The binder covers a broad surface of the replication protein A 14 kDa subunit-like protein from Centruroides: a largely hydrophobic patch on the C-terminal helices and tail, the adjoining strands, and the N-terminal loop.

Target sequence: MDGYSNQTTKYRINGTLLPQYQGKNVCLLGYVIQRDPNGMSFKLKASDNQIVVIQMKEPIQDSLEGLVEVQGTVTPRNSVLCDHYIEFPTDMASNFDANLYNEAVQLMARYPNYYITF

Starting design, a 74-residue minibinder: MSKEEELKLKYKVLKAIAAYAVYSMSETVKKFKPNMSKEVIEAYARNFEIFLNPKVGVSKEDEALAKEMIKELQ

This is the structural model for those sequences.
């Protein structure tokens, strides 16, 4: 099954948090910067401006640009192996406040008892 | 942390994340729900319940799906 994980916990993170989440299922939101010509990987600029390599299980079939959320597993090399990605509509991407989003992600990591990891 | 500080923190997180989280969860559920276990469906429902907030500009479609998923917890 392409793009789906049957795990009940997904951690919403930024690029800096990747080493702490190796082997875990995460949601990583950012802007698509660069795609490999073979469609098997791309780079995502996370909310903290860190550049994260996204590894695909299947070649990208459509154009991929703009604001995207990658759902996948953090690899030992601190890339994300993509199960599925969601492209946001242009209006949501235009209104996205990366700094505010990043601050919220850091708060969720710092105070896990007060937030849902999903 | 005081009750007031806790509420401020929860609101700040909700304000920053909720519209994007609800949109992403809605799209994922629409595509993959037939393949989800009951436990995963319930996890999505709990997250919809937390992030669904009238102040955050969630679409009517996403709100309706979120409410339907939340019924799965009943």

The binder's first helix runs from target Y114 and Y115, past F88 and M92, to Q71 and H84. Its second helix meets target N6, T8, I116 and F118. All structures and outcomes here are computed, not measured, and reflect how a structure prediction model rates each mutant's interface. Each mutant is made from the current lead, initially the starting design, and compared with it.

## Mutant 1: K55E

Binder K55 sits in a loop and has no lasting contact with the target. With glutamate there, the modelled interface improves, and K55E is carried forward. E55 makes no steady contact either, and binder V13 loses its contact with target L107, so the contacts do not explain the gain.

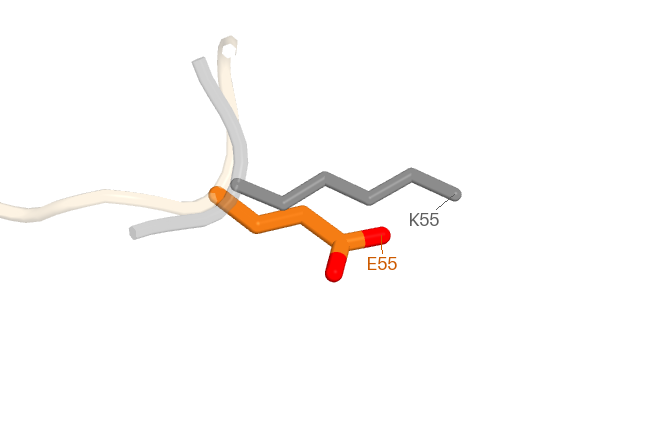
K55E, with the old side chain gray and the new one orange; target residues, blue in close-ups, are too distant to appear. These views use one predicted model apiece and draw its polar contacts as dashes; the text counts only contacts that most of the models share.

## Mutant 2: E6M, L9I, N35E

In the first helix, binder E6, L9 and N35 only graze target Y114, L107 and M1, respectively. The mutant ranks far lower. The model cannot place it with confidence, and the loss cannot be assigned to any one replacement.

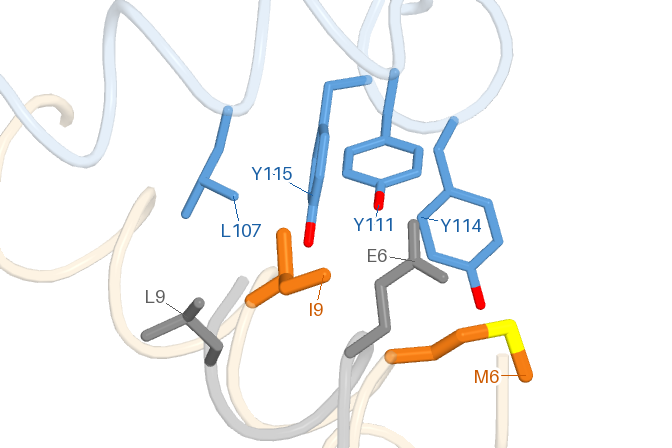
L9I and E6M beside target L107, Y111, Y114 and Y115.

## Mutant 3: T28H

Binder T28, in the first helix, rests against target Y4 and hydrogen-bonds to Q71. The modelled interaction gets weaker. Histidine bonds to target H84 instead, and binder M36 loses touch with target Y4. The small hydroxyl side chain probably fits this polar spot better than a ring does.

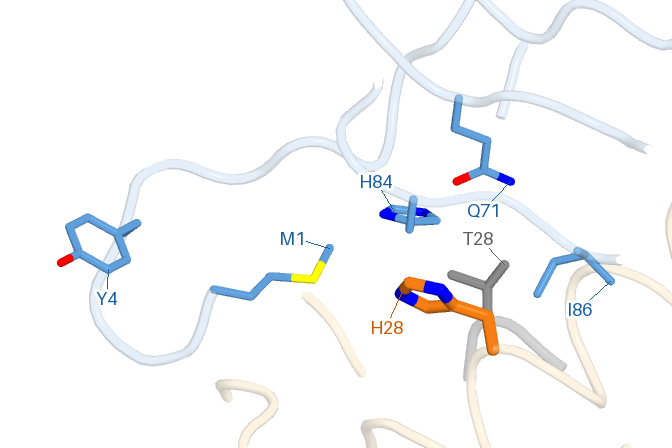
T28H among target Y4, Q71, H84 and I86.

## Mutant 4: Y23E

Midway along the first helix, binder Y23 lies across target I86, F88, P89 and M92. Glutamate is expected to reduce affinity sharply. No reliable pose emerges, probably because a charged carboxylate is a poor cover for this hydrophobic patch.

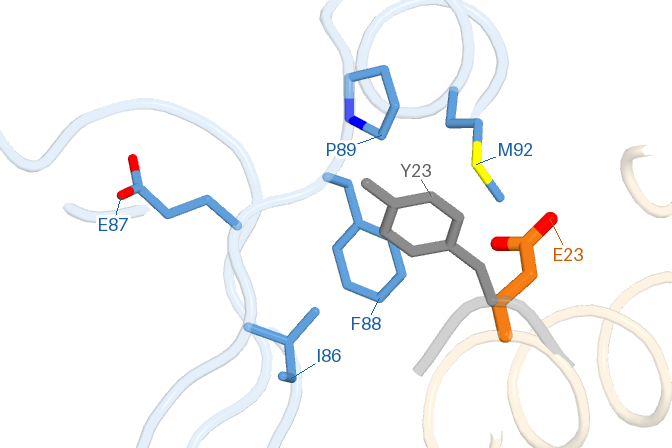
Y23E laid onto the earlier pose, with target I86, F88, P89 and M92.

## Mutant 5: Y23F

This replacement removes only the hydroxyl from binder Y23, over target I86, F88, P89 and M92. The ranking is about the same, and the current lead stays. Phenylalanine keeps all these contacts, suggesting that the hydroxyl is dispensable.

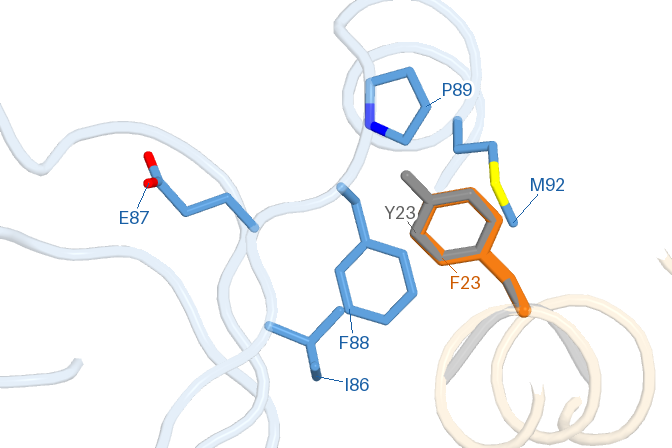
Y23F beside target I86, F88, P89 and M92.

## Mutant 6: Y20W, Y23F, M36W

Binder Y20 nestles among target L67, F88, M92 and F96, hydrogen-bonding to the backbone of the last two. Binder Y23 covers the neighbouring patch, and loop residue M36 touches target Y4. The modelled interface deteriorates severely, leaving no dependable pose. Since Y23F alone is tolerated, suspicion falls on the tryptophans; W20 may be too large for its pocket.

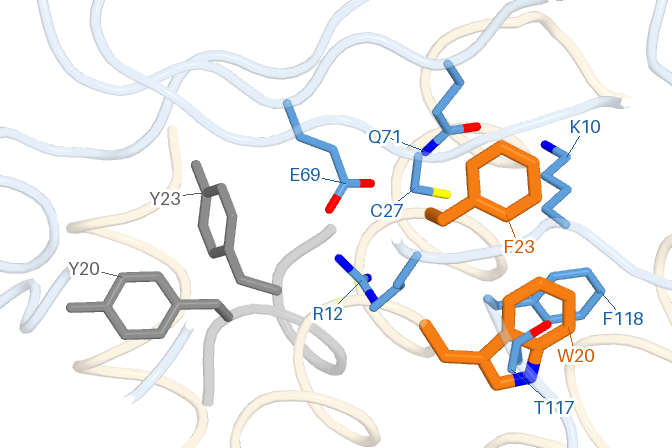
Y20W and Y23F laid onto the earlier pose, with target K10, R12, E69, Q71 and F118.

## Mutant 7: E6W

Binder E6, near the start of the first helix, brushes target Y114. The mutant underperforms heavily in silico, and its placement is uncertain. So light a contact hardly explains this, though a large hydrophobic group may be ill suited to the interface rim.

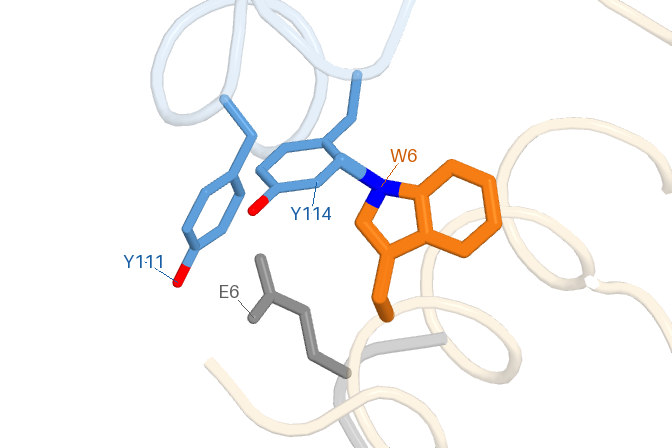
E6W near target Y111 and Y114.

## Mutant 8: E61D

Binder E61 lies in the third helix, with no steady target partner. The modelled interaction is essentially unchanged, and E61D is not kept. Aspartate also stays clear of the target and preserves the charge, which probably explains the indifference.

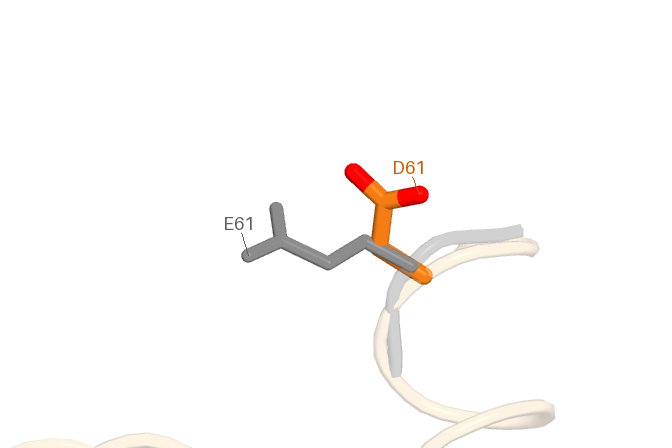
E61D, with no target residue close enough to draw.

## Mutant 9: E39I

In the second helix, binder E39 lightly touches target T8. The mutant ranks far lower. I39 finds no stable contact and the pose shifts, separating binder F32 and M36 from target Y4, and binder A43 from target T8. A looser hold on the target's N-terminal loop may be the cost, though why isoleucine causes it is unclear.

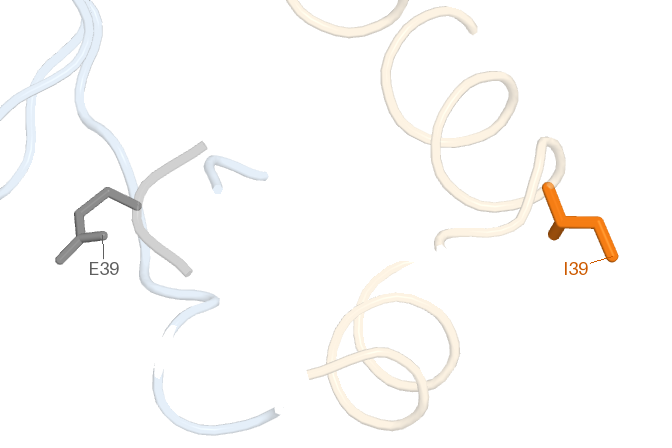
E39I, with the old binder laid onto the new pose and no target residue in range.

## Mutant 10: A21T, Y23W, S24N

Binder A21 grazes target R12, Y23 covers the patch around target F88, and S24 hydrogen-bonds to target E69 and Q71. Together the replacements are expected to reduce affinity greatly. The model settles on no convincing arrangement, perhaps because three larger side chains crowd the middle of the interface.

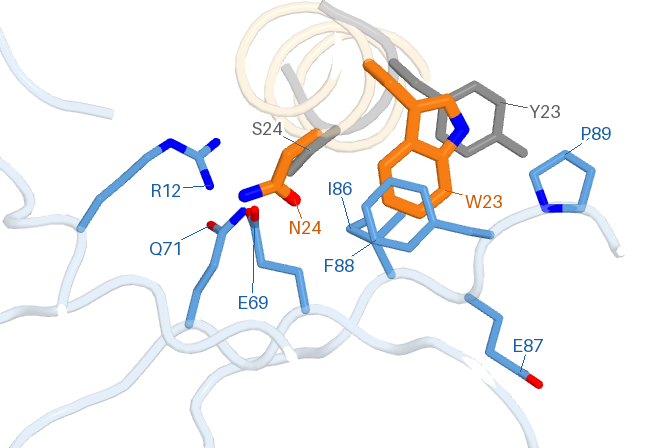
Y23W and S24N laid onto the earlier pose, with target R12, E69, Q71, I86 and F88.

## Mutant 11: L9I, A19P, V58A

In the first helix, binder L9 and A19 just reach target L107 and M92, respectively; loop residue V58 has no steady partner. The modelled interface improves greatly, and all three replacements join K55E in the current lead.

I9 sits against target L107 and Y111, while P19 still only grazes target M92 and A58 remains unengaged. Binder E6 gains a hydrogen bond to target Y114, and binder V13 and A21 now meet target L107 and F118. Binder I17 loses target A104, and binder Y20 its bond to target F96. The helix may seat better overall, but no single replacement can take the credit.

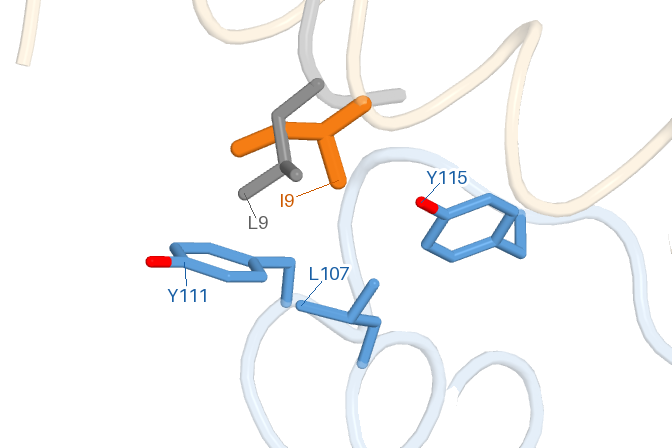
L9I beside target L107, Y111 and Y115, with the old binder laid onto the new pose.

## Mutant 12: N35E, N47D, N53H

Binder N35 touches target M1 and makes a backbone hydrogen bond to N6. Binder N47, in the second helix, meets target F118, while loop residue N53 has no regular contact. The modelled interaction gets much weaker. D47 reaches target I116 and the T117 backbone, but E35 disengages, H53 adds no contact, and binder F32 and S37 lose target Y4 and N6. Release of the N-terminal loop is a plausible cause.

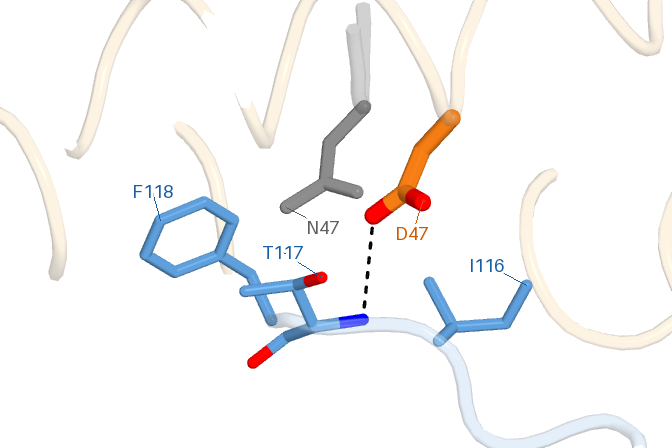
N47D beside target I116, T117 and F118, with the old binder laid onto the new pose.

## Mutant 13: T28W, F32G, Y44F

Binder T28 contacts target Y4 and Q71, F32 lies against target Y4 and H84, and Y44 hydrogen-bonds to target K10. In silico, the mutant underperforms by a wide margin. W28 bonds to target E69 and spreads over Q71, H84, Y85 and I86, while F44 meets target F118 and G32 has no steady contact. The new packing apparently cannot offset the lost links to the N-terminal loop.

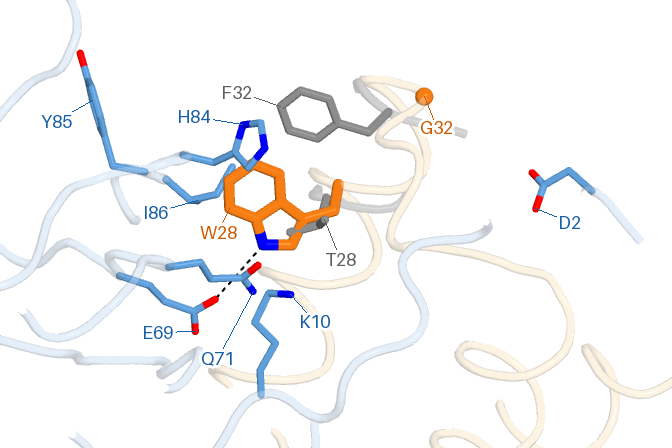
T28W and F32G with target E69, Q71, H84, Y85 and I86.

## Mutant 14: Y23L, N35Q, E39L

Binder Y23 covers the patch around target F88, N35 meets target M1 and N6, and E39 rests on target T8. The modelled interface holds about level, so the current lead stands. L23 loses target I86 but keeps F88, P89 and M92, Q35 retains the backbone bond to target N6, and L39 skims target T8. Position 23 seems to need hydrophobicity more than a ring.

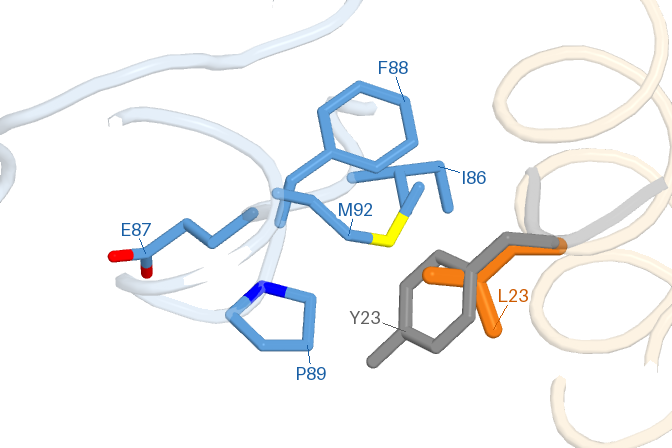
Y23L beside target I86, F88, P89 and M92.

## Mutant 15: E6T, I17K, F32Y

Along the first helix, binder E6 bonds to target Y114, I17 contacts target R12, Y101 and F118, and F32 meets target Y4 and H84. This combination ranks lower. Y32 preserves its contacts, but T6 loses target Y114, and K17, now against target M108, brings a positive charge close to target R12. Repulsion and the lost bond may both contribute.

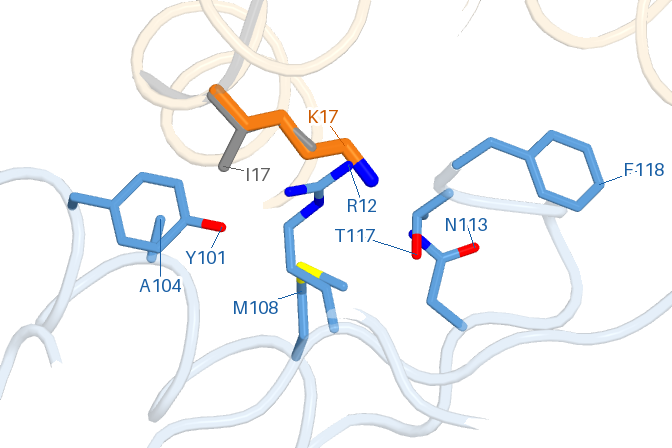
I17K among target R12, Y101, M108 and F118.

## Mutant 16: E27Q

Binder E27, in the first helix, leans on target I86. Predicted affinity hardly moves, and the replacement is not kept. Glutamine makes the same contact, so the charge seems to matter little here.

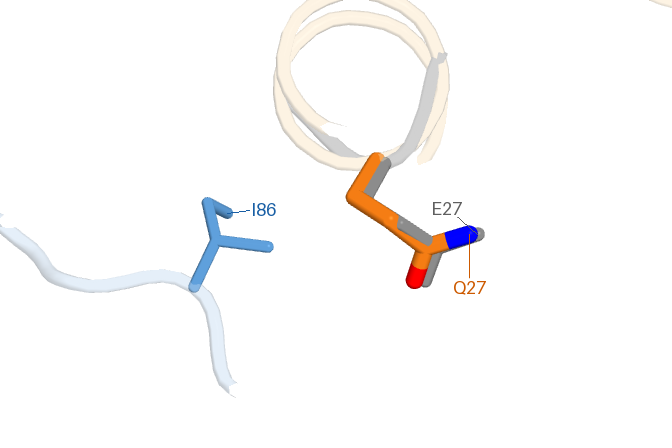
E27Q next to target I86.

## Mutant 17: K10R, S24T, V40L

Binder K10 lies against target Y115, S24 bonds to target E69 and Q71, and V40 touches target N6. The mutant ranks alongside the current lead without displacing it. R10 switches to target Y114, T24 trades the bond to target Q71 for packing against I86 and F88, and L40 adds target T8 and F118. Gains and losses may cancel.

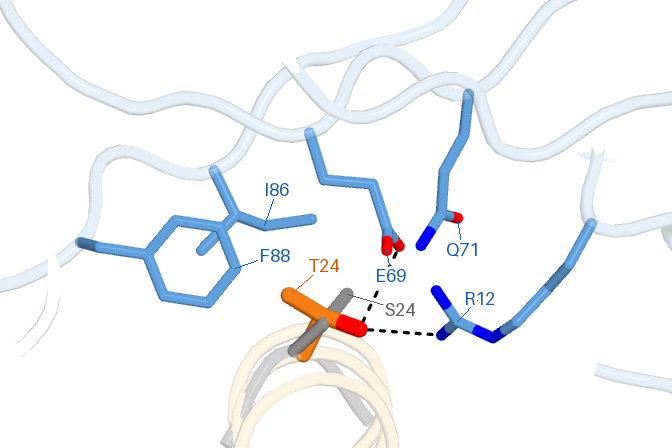
S24T among target E69, Q71, I86 and F88.

## Mutant 18: K10F, M25A, N47K

Binder K10 contacts target Y115, while binder M25 and N47 both touch target F118. The modelled interaction is about as strong as before, and nothing is carried forward. F10 meets target Y114 and Y115, A25 loses contact, and K47 bonds to the target T117 backbone. Binder K47 and L14 touch target F118, perhaps compensating for the methionine.

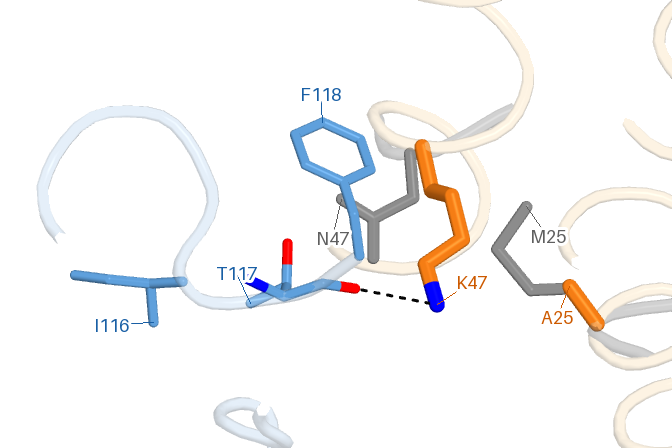
N47K and M25A beside target I116, T117 and F118.

## Mutant 19: I9L, A21F, K31N

In the first helix, binder I9 contacts target L107 and Y111, A21 touches target F118, and K31 has no steady partner. The modelled interface deteriorates. L9 keeps the same partners, and N31 grazes target I86. F21 meets target R12 and F118, while binder F51 loses F118, so the new ring may displace existing packing, although its effect is not isolated.

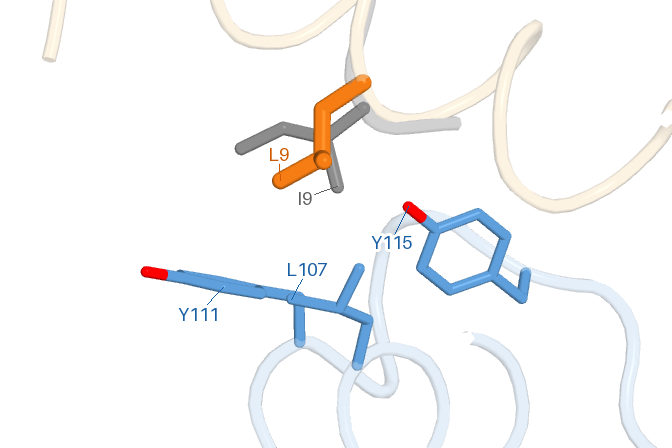
I9L beside target L107, Y111 and Y115.

## The final design

Mutant 11 is the best overall. It carries L9I, A19P, K55E and V58A, ranks far higher than the starting design, and has a confidently predicted interface.

Final sequence: MSKEEELKIKYKVLKAIAPYAVYSMSETVKKFKPNMSKEVIEAYARNFEIFLNPEVGASKEDEALAKEMIKELQ

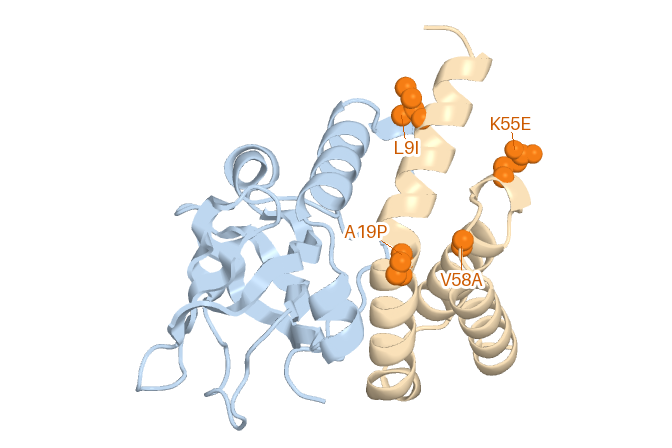
The final complex, with the target pale blue, the binder pale orange and the changed side chains as orange spheres.

## What this target wants from a binder

The predictions favor a long helix with a hydrophobic face: binder I9, V13 and I17 along the target's C-terminal region, Y20 in the pocket by target F88 and F96, and tyrosine, phenylalanine or leucine at 23. Small hydroxyl side chains at binder positions 24 and 28 suit target E69 and Q71, and glutamate at 6 suits target Y114. The favored models also hold the target's N-terminal loop through binder F32, M36, S37 and Y44, and cover target F118.

As single replacements, Y23E, E6W, E39I and T28H are predicted to be worth avoiding. Combined mutants argue less directly against extra bulk at 20 or 21, positive charge near target R12, and removing the ring at 32. New contacts are a poor guide on their own, since they often come with losses elsewhere.